Designing a minibinder for a bacterial ABM domain-containing protein

An arginine stands out on one helix of the target, a bacterial ABM domain-containing protein, offering a binder both a positive charge and a long stem to rest against. The site around it is made of helix, strand and loop.

The target sequence is: MITVIWDTWLKPGAEQEGLRLTRQVWSDMRSFEGYVSHQIFIDKDAPGHIIALAHWRSRADADAVREKYKDSDTVRRLTPLLARPRERWVTCEDQAT

The 74-residue starting minibinder is: MLTEEESYQRNIRRTARRMIRPAEAGELPNGALTPMDAYLDYRRIARDAREIGDDELARTLARLARRAYREAMS

Predicted complex (target, then binder):
């Protein structure tokens, strides 16, 4: 199992709509093969800063979904609300813990 | 050092516990906006728990899934 971390920074004034669209993205992910779960965190010091952790069975599943979903209406609506390009990290849990 | 399979099983159990804990307080798991979301999440993780052979965990999640479904239909 892998964890994909997404870092989203929204433009000032776009926080409510950006969060709504971000929630919609992760709701849509439930229908894709390899999806396990997700969590959404809002930075308490910057409400336009959203961190999502997504658990997938494999990197191949997560990468396939990114390709299939990139042209979705939800992503198209979210893109103009971003203060900067979204960042993505593909990680695994540290076995020492 | 864990094997890939052992690591997968540990991660499924950790995910399941993270979802069960909020239910003890009557809350939806993080990422679930509605009882229907929670139903789908519990059902998926229950299947994963059965796949790794953790039948007790699977039964717990299945019970939570049934409860969430009833709430979604109320």
């Amino acid at each position: 199992m892998i964890t994909v971390i997404w870092d989203t920074w929204l433009k000032p004034g776009a926080e409510q709509e950006g969060l709504r669209l971000t929630r919609q993205v992760w709701s849509d992910m439930r229908s894709f093969e390899g999806y396990v779960s997700h969590q959404i965190f809002i930075d308490k010091d910057a409400p336009g800063h959203i961190i999502a952790l997504a658990h997938w069975r494999s990197r191949a599943d997560a990468d396939a979904v990114r390709e299939k979903y990139k042209d979705s209406d939800t992503v198209r609506r979210l893109t103009p609300l971003l203060a900067r390009p979204r960042e993505r990290w593909v990680t695994c849990e540290d076995q020492a813990t | 050092m864990l094997t890939e399979e052992e690591s997968y099983q540990r991660n499924i159990r950790r995910t399941a516990r993270r979802m069960i804990r909020p239910a003890e307080a009557g809350e939806l798991p993080n990422g679930a906006l509605t009882p229907m979301d929670a139903y789908l999440d519990y059902r998926r993780i229950a299947r994963d728990a059965r796949e790794i052979g953790d039948d007790e965990l699977a039964r717990t999640l299945a019970r939570l899934a049934r409860r969430a479904y009833r709430e979604a239909m109320s």

All structures and outcomes here are computed predictions, and none comes from a laboratory measurement. Each mutant carries one mutation in the binder and is compared with the parent, the best design so far.

What does p.Asp48Tyr do in the binder's second helix, when the starting design has no reliable pose from which to read the aspartate's contacts? The mutant is more likely to bind, by the model, and becomes the parent. Tyr48 hydrogen-bonds to the backbone of target Tyr35 and lies against target Val36 and Arg57. A broad ring with a polar tip can do both jobs, which probably helps the binder settle in one place.

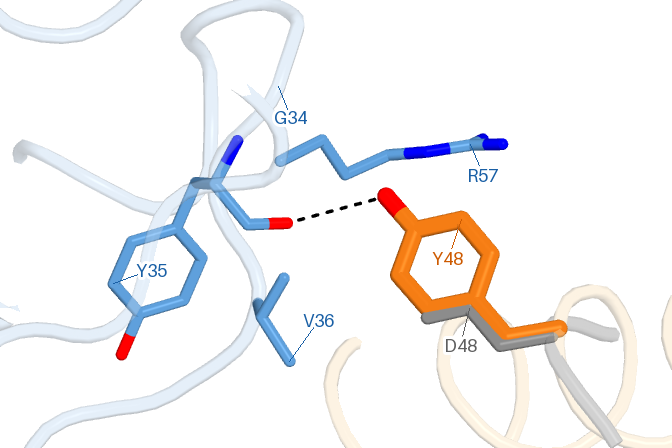
The p.Asp48Tyr site, with the old side chain in gray, the new one in orange, and target Gly34, Tyr35, Val36 and Arg57 in blue. In every panel, a dashed line is a polar contact in that particular model; the description keeps to bonds found in a majority of the models.

Binder Asp37, also in the second helix, hydrogen-bonds to target Ser27 and rests on target Arg30, forming a salt bridge with it. How does p.Asp37Met fare? Predicted affinity holds about level, and the parent stays. Methionine lies against both residues without the polar bonds, while binder Thr15 reaches target Val36 and the hydrogen bonds of a binder loop rearrange. These contacts may offset the missing salt bridge.

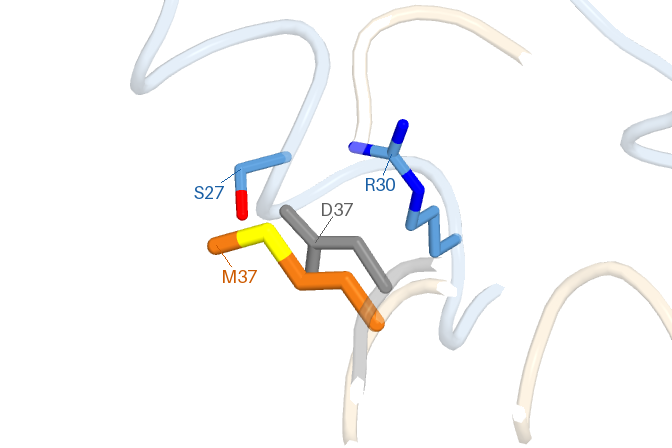
The p.Asp37Met mutation beside target Ser27 and Arg30.

In the first helix, binder Ser7 hydrogen-bonds to target Gln95. What follows from p.Ser7Ile? The mutant performs much like the parent in silico and is not kept. Isoleucine leans on Gln95, apparently an even trade of a hydrogen bond for nonpolar contact.

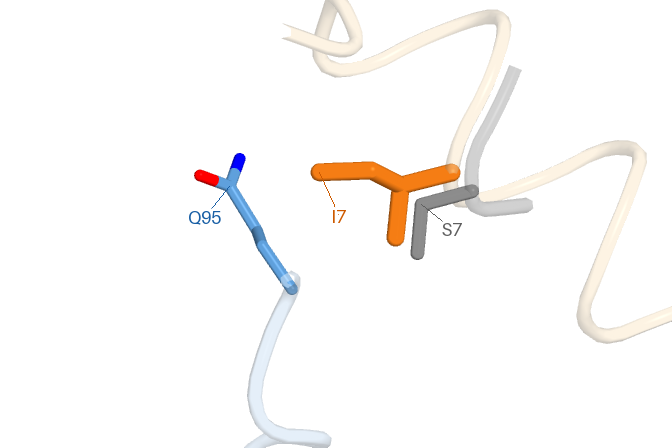
The p.Ser7Ile mutation beside target Gln95.

What about p.Leu2Ser, in the binder's opening loop, where leucine only grazes target Gln95? Predicted binding is about the same, so the parent remains. Serine makes no lasting contact with the target, which suggests that the leucine contributes little.

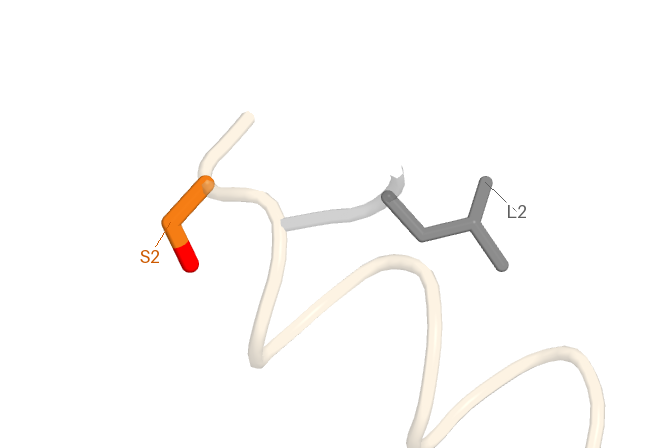
The p.Leu2Ser site, with the old binder overlaid on the new pose and no target residue near enough to draw.

Binder Ser7 still has its hydrogen bond to target Gln95, so what does p.Ser7Leu bring? Predicted affinity rises, and this mutant becomes the parent. Leucine rests against Gln95. Binder Arg10 gains a hydrogen bond to that residue's backbone, binder Arg18 bonds to target Gln39 and His55, and binder Arg44 loses its bond to the backbone of target Tyr35. Since isoleucine also touches Gln95, nonpolar contact alone is an unlikely explanation. Leucine branches farther from the backbone and may suit this helix better.

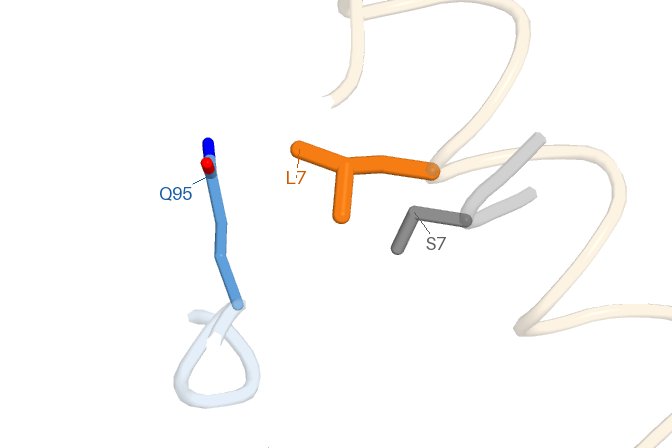
The p.Ser7Leu mutation with target Gln95.

Binder Arg44, in the second helix, lies against target Tyr35 and Val36 and bonds to the backbone of Val36, but sits near the like charge of target Arg30. Does p.Arg44Tyr help or hurt? The mutant is a poorer predicted binder and is dropped. Tyrosine bonds to the backbone of Arg30 and contacts Arg30 and Tyr35. Elsewhere some contacts form, but the losses include binder Ile45 on target Val36 and the bond from binder Tyr8 to target Arg57. A looser hold around Val36 may outweigh any relief from repulsion.

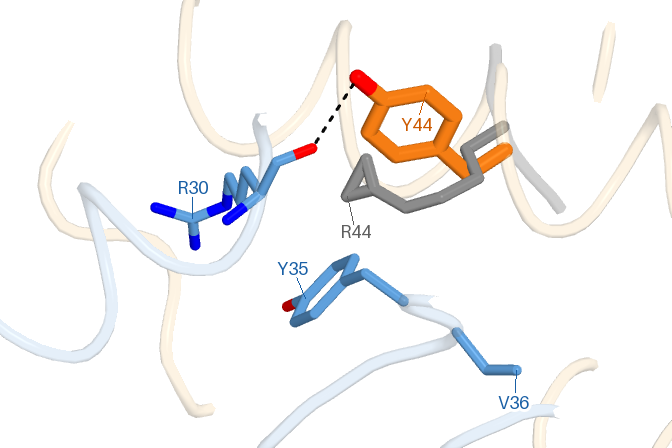
The p.Arg44Tyr mutation among target Arg30, Tyr35 and Val36.

What happens when p.Asp37Asn puts a neutral group of similar shape where the binder's aspartate rests on target Arg30 and pairs with its charge? Predicted affinity falls, and Asp37 stays. Asparagine still touches Arg30, but a hydrogen bond replaces the salt bridge. It probably gives up the attraction without offering methionine's compensating nonpolar surface.

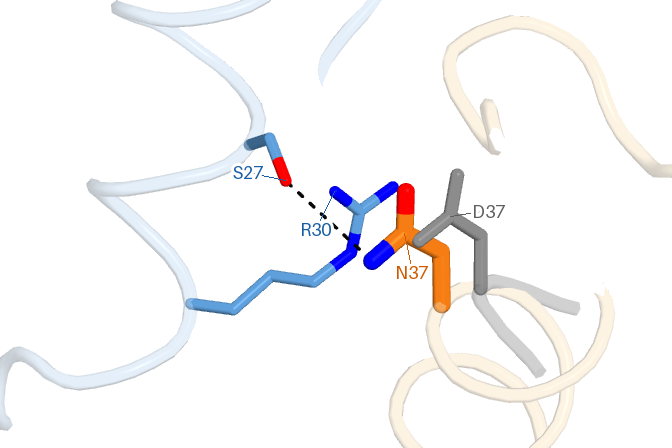
The p.Asp37Asn mutation near target Ser27 and Arg30.

And how does p.Asp37Trp do, putting a large ring in place of that same partner of target Arg30? The mutant is far less likely to bind, by the model, and is discarded. No dependable pose emerges, so there are no contacts to inspect. Given that flexible methionine is tolerated in an earlier parent, rigid bulk is a plausible cause.

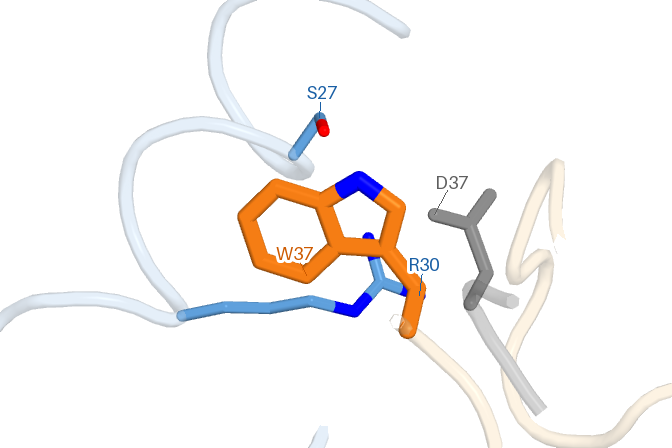
The p.Asp37Trp mutation with target Ser27 and Arg30.

Binder Asn11, in the first helix, sits against target Met1. What is the effect of p.Asn11Ala? The mutant underperforms in silico, and the parent stands. Alanine still touches Met1, and binder Arg14 adds contact with target Glu93, so the contacts do not explain the decline.

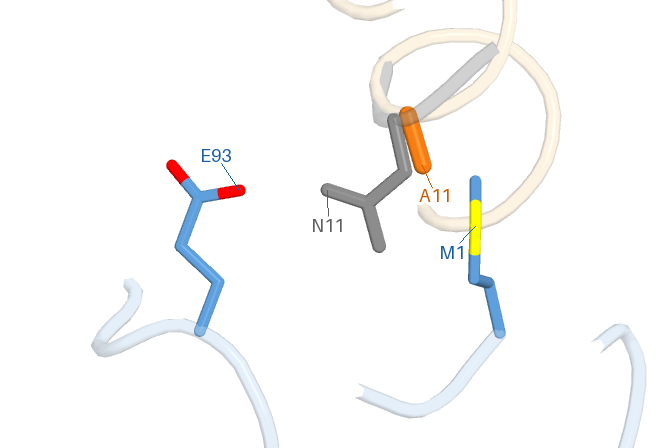
The p.Asn11Ala mutation near target Met1 and Glu93.

In the loop between the binder's first two helices, Asn30 contacts target Gln39 and bonds to the backbone of target Ile40. What comes of p.Asn30Pro? Predicted affinity hardly moves, and asparagine is retained. Proline only brushes target His38 and Gln39. Binder Arg18 and Gly31 lose bonds to target His55 and His38 respectively, while binder Arg44 regains its bond to the backbone of target Tyr35. Gains and losses may roughly cancel.

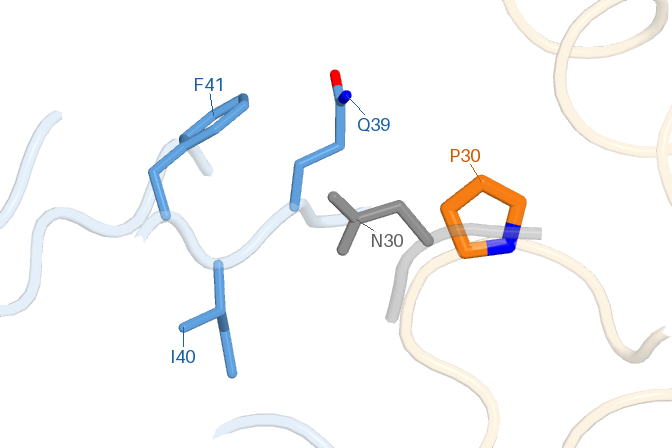
The p.Asn30Pro mutation beside target Gln39, Ile40 and Phe41.

Binder Tyr8, in the first helix, rests on target Met1 and hydrogen-bonds to target Arg57. How does the design respond to p.Tyr8Arg? The mutant is expected to be a much weaker binder and is set aside. The model cannot place it with confidence. The likely trouble is the loss of the ring together with a new positive charge near Arg57.

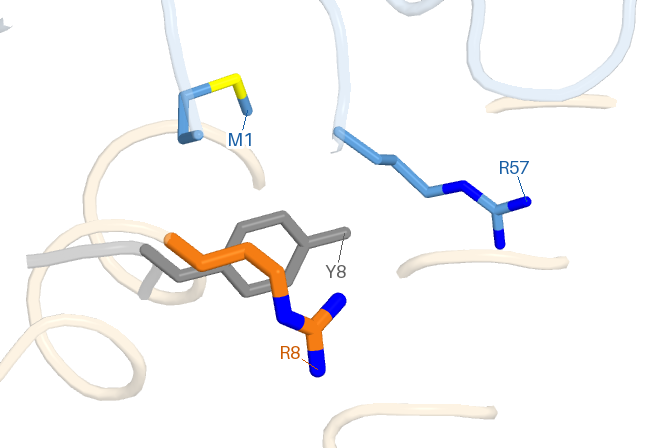
The p.Tyr8Arg mutation with target Met1 and Arg57.

What if the same tyrosine, touching target Met1 and Arg57, is changed by p.Tyr8Trp? This mutant outperforms the parent in silico and replaces it. Tryptophan spreads across target Met1, Val36 and Arg57, and its wider face seems to more than repay the lost hydrogen bond. Binder Arg10 and Arg18 lose hydrogen bonds, but binder Asp37, Asp41 and Arg44 gain contacts with target Ser27, Arg30 and Tyr35 respectively.

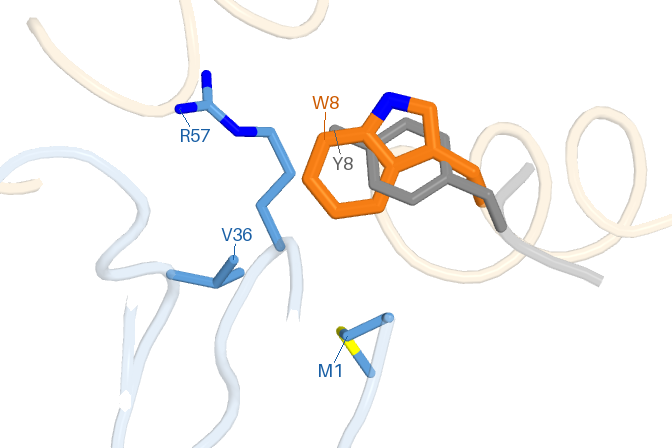
The p.Tyr8Trp mutation among target Met1, Val36 and Arg57.

Binder Asp41, a helical turn from Asp37, also lies against target Arg30 in a salt bridge. What does one extra carbon do in p.Asp41Glu? Predicted affinity falls sharply, and the parent is kept. Glutamate preserves the salt bridge but not the close packing, and binder Arg44 swings from target Tyr35 to Phe32 and Glu33. Charge alone appears insufficient here, and reach probably matters too.

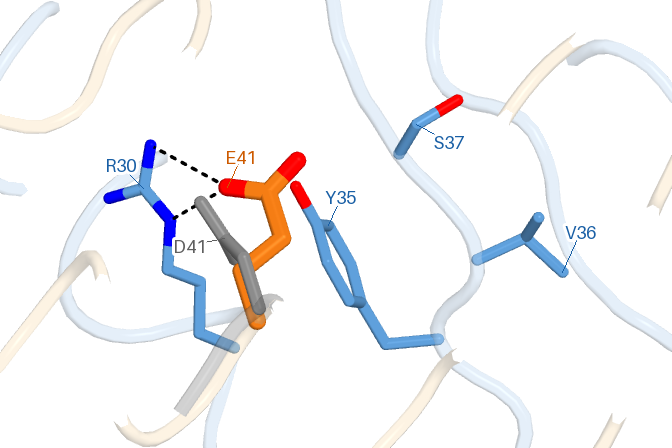
The p.Asp41Glu mutation near target Arg30, Tyr35, Val36 and Ser37.

Where does p.Asp41Tyr lead, exchanging that acid on target Arg30 for an aromatic ring? The mutant is a far poorer predicted binder, so Asp41 remains. Without a trustworthy pose its contacts are unknown, but both mutations at this position fit a need for a short acidic side chain.

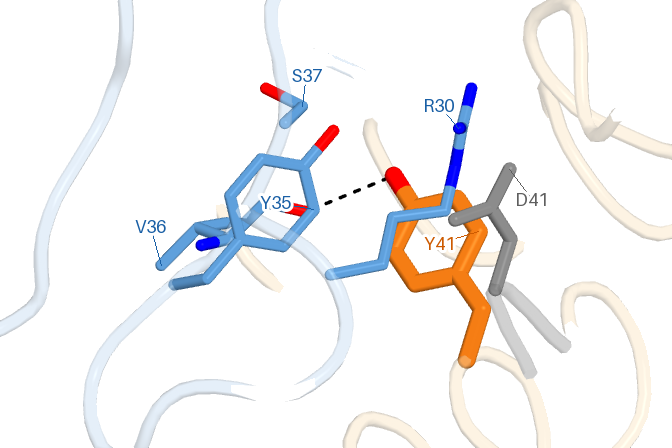
The p.Asp41Tyr mutation with target Arg30, Tyr35, Val36 and Ser37.

In the present parent, which carries Trp8, binder Asn30 only skims target His38 and Gln39. What does p.Asn30Pro do in this setting? Predicted affinity rises greatly, and the mutant becomes the parent. Proline settles against Gln39. Binder Asp37 loses its bond to target Ser27, and binder Arg44 leaves target Tyr35 for the backbone of Phe32 and a salt bridge with Glu33. That swing also accompanies p.Asp41Glu, so it cannot be assumed to explain the gain. Perhaps proline stiffens the loop at little cost now that asparagine has no bond to target Ile40 to surrender.

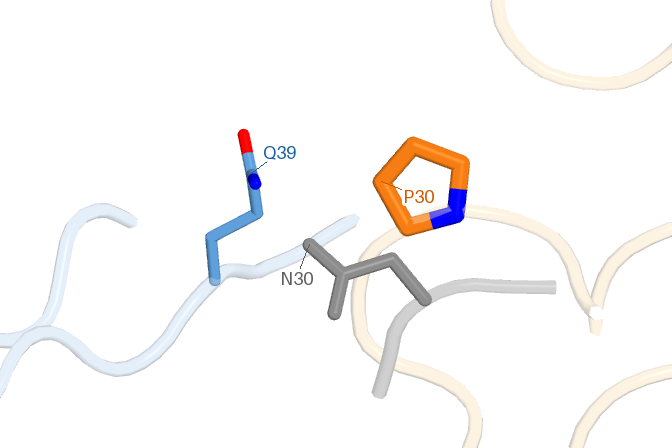
The p.Asn30Pro mutation beside target Gln39.

Farther along that loop, binder Leu33 leans on target Arg23. How does p.Leu33Tyr compare? The mutant underperforms by a wide margin in silico and is not carried forward. Tyrosine lies on target Arg30 instead, binder Pro30 loses target Gln39, and binder Arg44 returns to target Tyr35. The larger ring seems to unseat the loop.

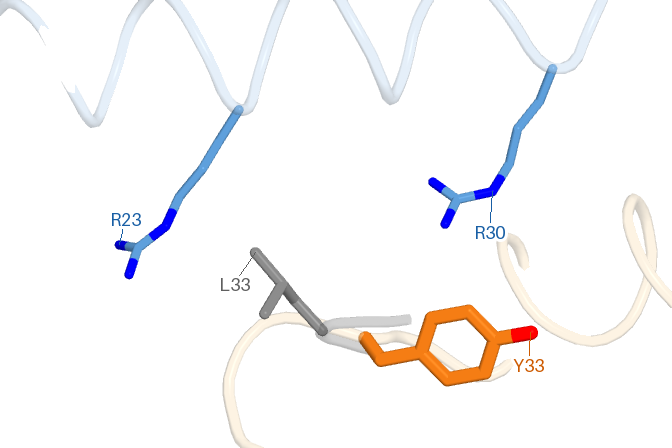
The p.Leu33Tyr mutation near target Arg23 and Arg30.

Binder Arg44 now bonds to the backbones of target Arg30 and Phe32 and pairs with target Glu33. What results from p.Arg44Ile? The mutant is expected to be a far weaker binder, and the parent holds. The binder adopts a different pose, with isoleucine against target Asp28. A short nonpolar side chain cannot supply arginine's polar links, which probably help set the binder's orientation.

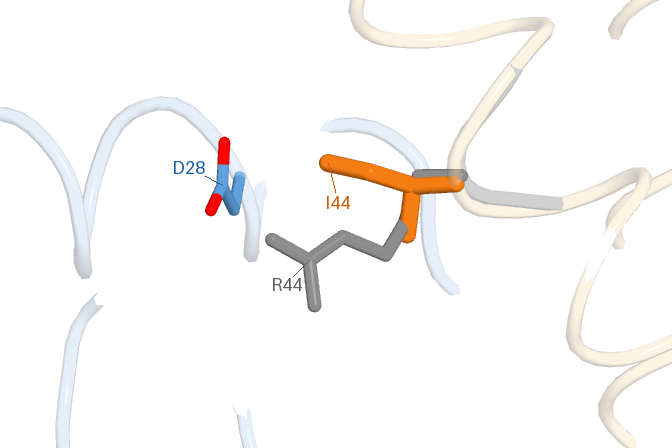
The p.Arg44Ile mutation beside target Asp28, with the old binder overlaid on the new pose.

Binder Asp55, in the third helix, has no persistent contact with the target. What does reversing its charge with p.Asp55Arg do? The mutant is about as likely to bind, by the model, and the parent is unchanged. Arginine finds no regular partner either, as fits a position outside the interface.

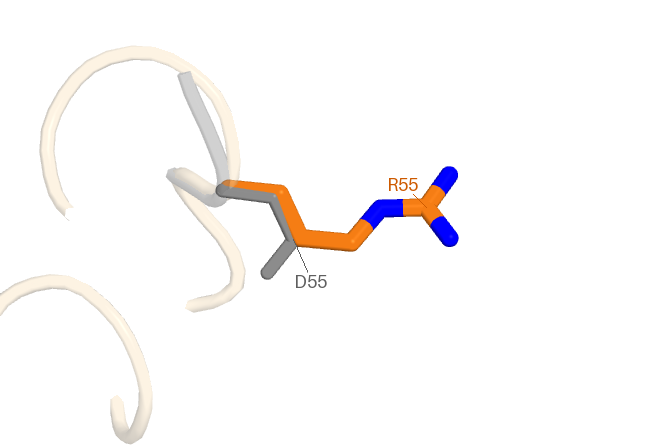
The p.Asp55Arg site, with no target residue near enough to draw.

The best design overall combines p.Ser7Leu, p.Tyr8Trp, p.Asn30Pro and p.Asp48Tyr. It is a far better predicted binder than the start, and its interface is modelled with confidence.

Its sequence is: MLTEEELWQRNIRRTARRMIRPAEAGELPPGALTPMDAYLDYRRIARYAREIGDDELARTLARLARRAYREAMS

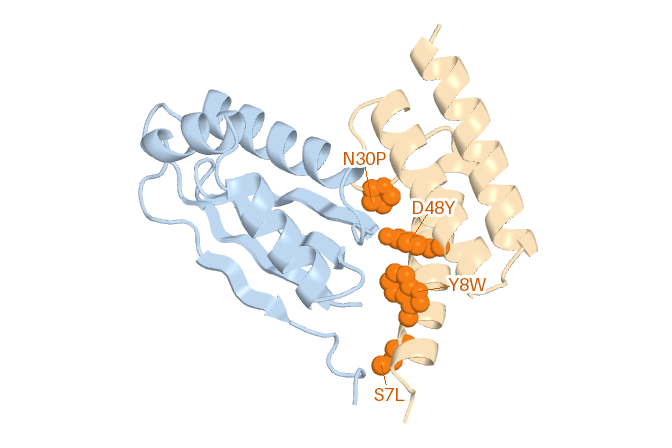
The whole final complex, with the target in pale blue, the binder in pale orange, and side chains that differ from the start as orange spheres.

The predictions favor a binder that surrounds target Arg30. Binder Asp37 and Asp41 form salt bridges with it, Leu40 rests against it, and the backbone of Gly31 hydrogen-bonds to it. Position 41 appears to need aspartate's short reach, while position 37 tolerates methionine in an early parent. Nearby, the model prefers arginine at binder position 44, where it bonds to the target backbone and joins binder Arg47 in pairing with target Glu33.

Around target Met1, Val36 and Arg57, the predictions favor aromatic rings: tryptophan at binder position 8, and tyrosine at 48, which also bonds to the backbone of target Tyr35. They prefer leucine at binder position 7, although it is not among the final contacts. In the binder's loop they favor Leu33 against target Arg23 and, once Trp8 is present, Pro30 against target Gln39. The binder changes they weigh against are asparagine or tryptophan at 37, longer side chains at 41, tyrosine or isoleucine at 44, arginine at 8, alanine at 11 and a bulky ring at 33.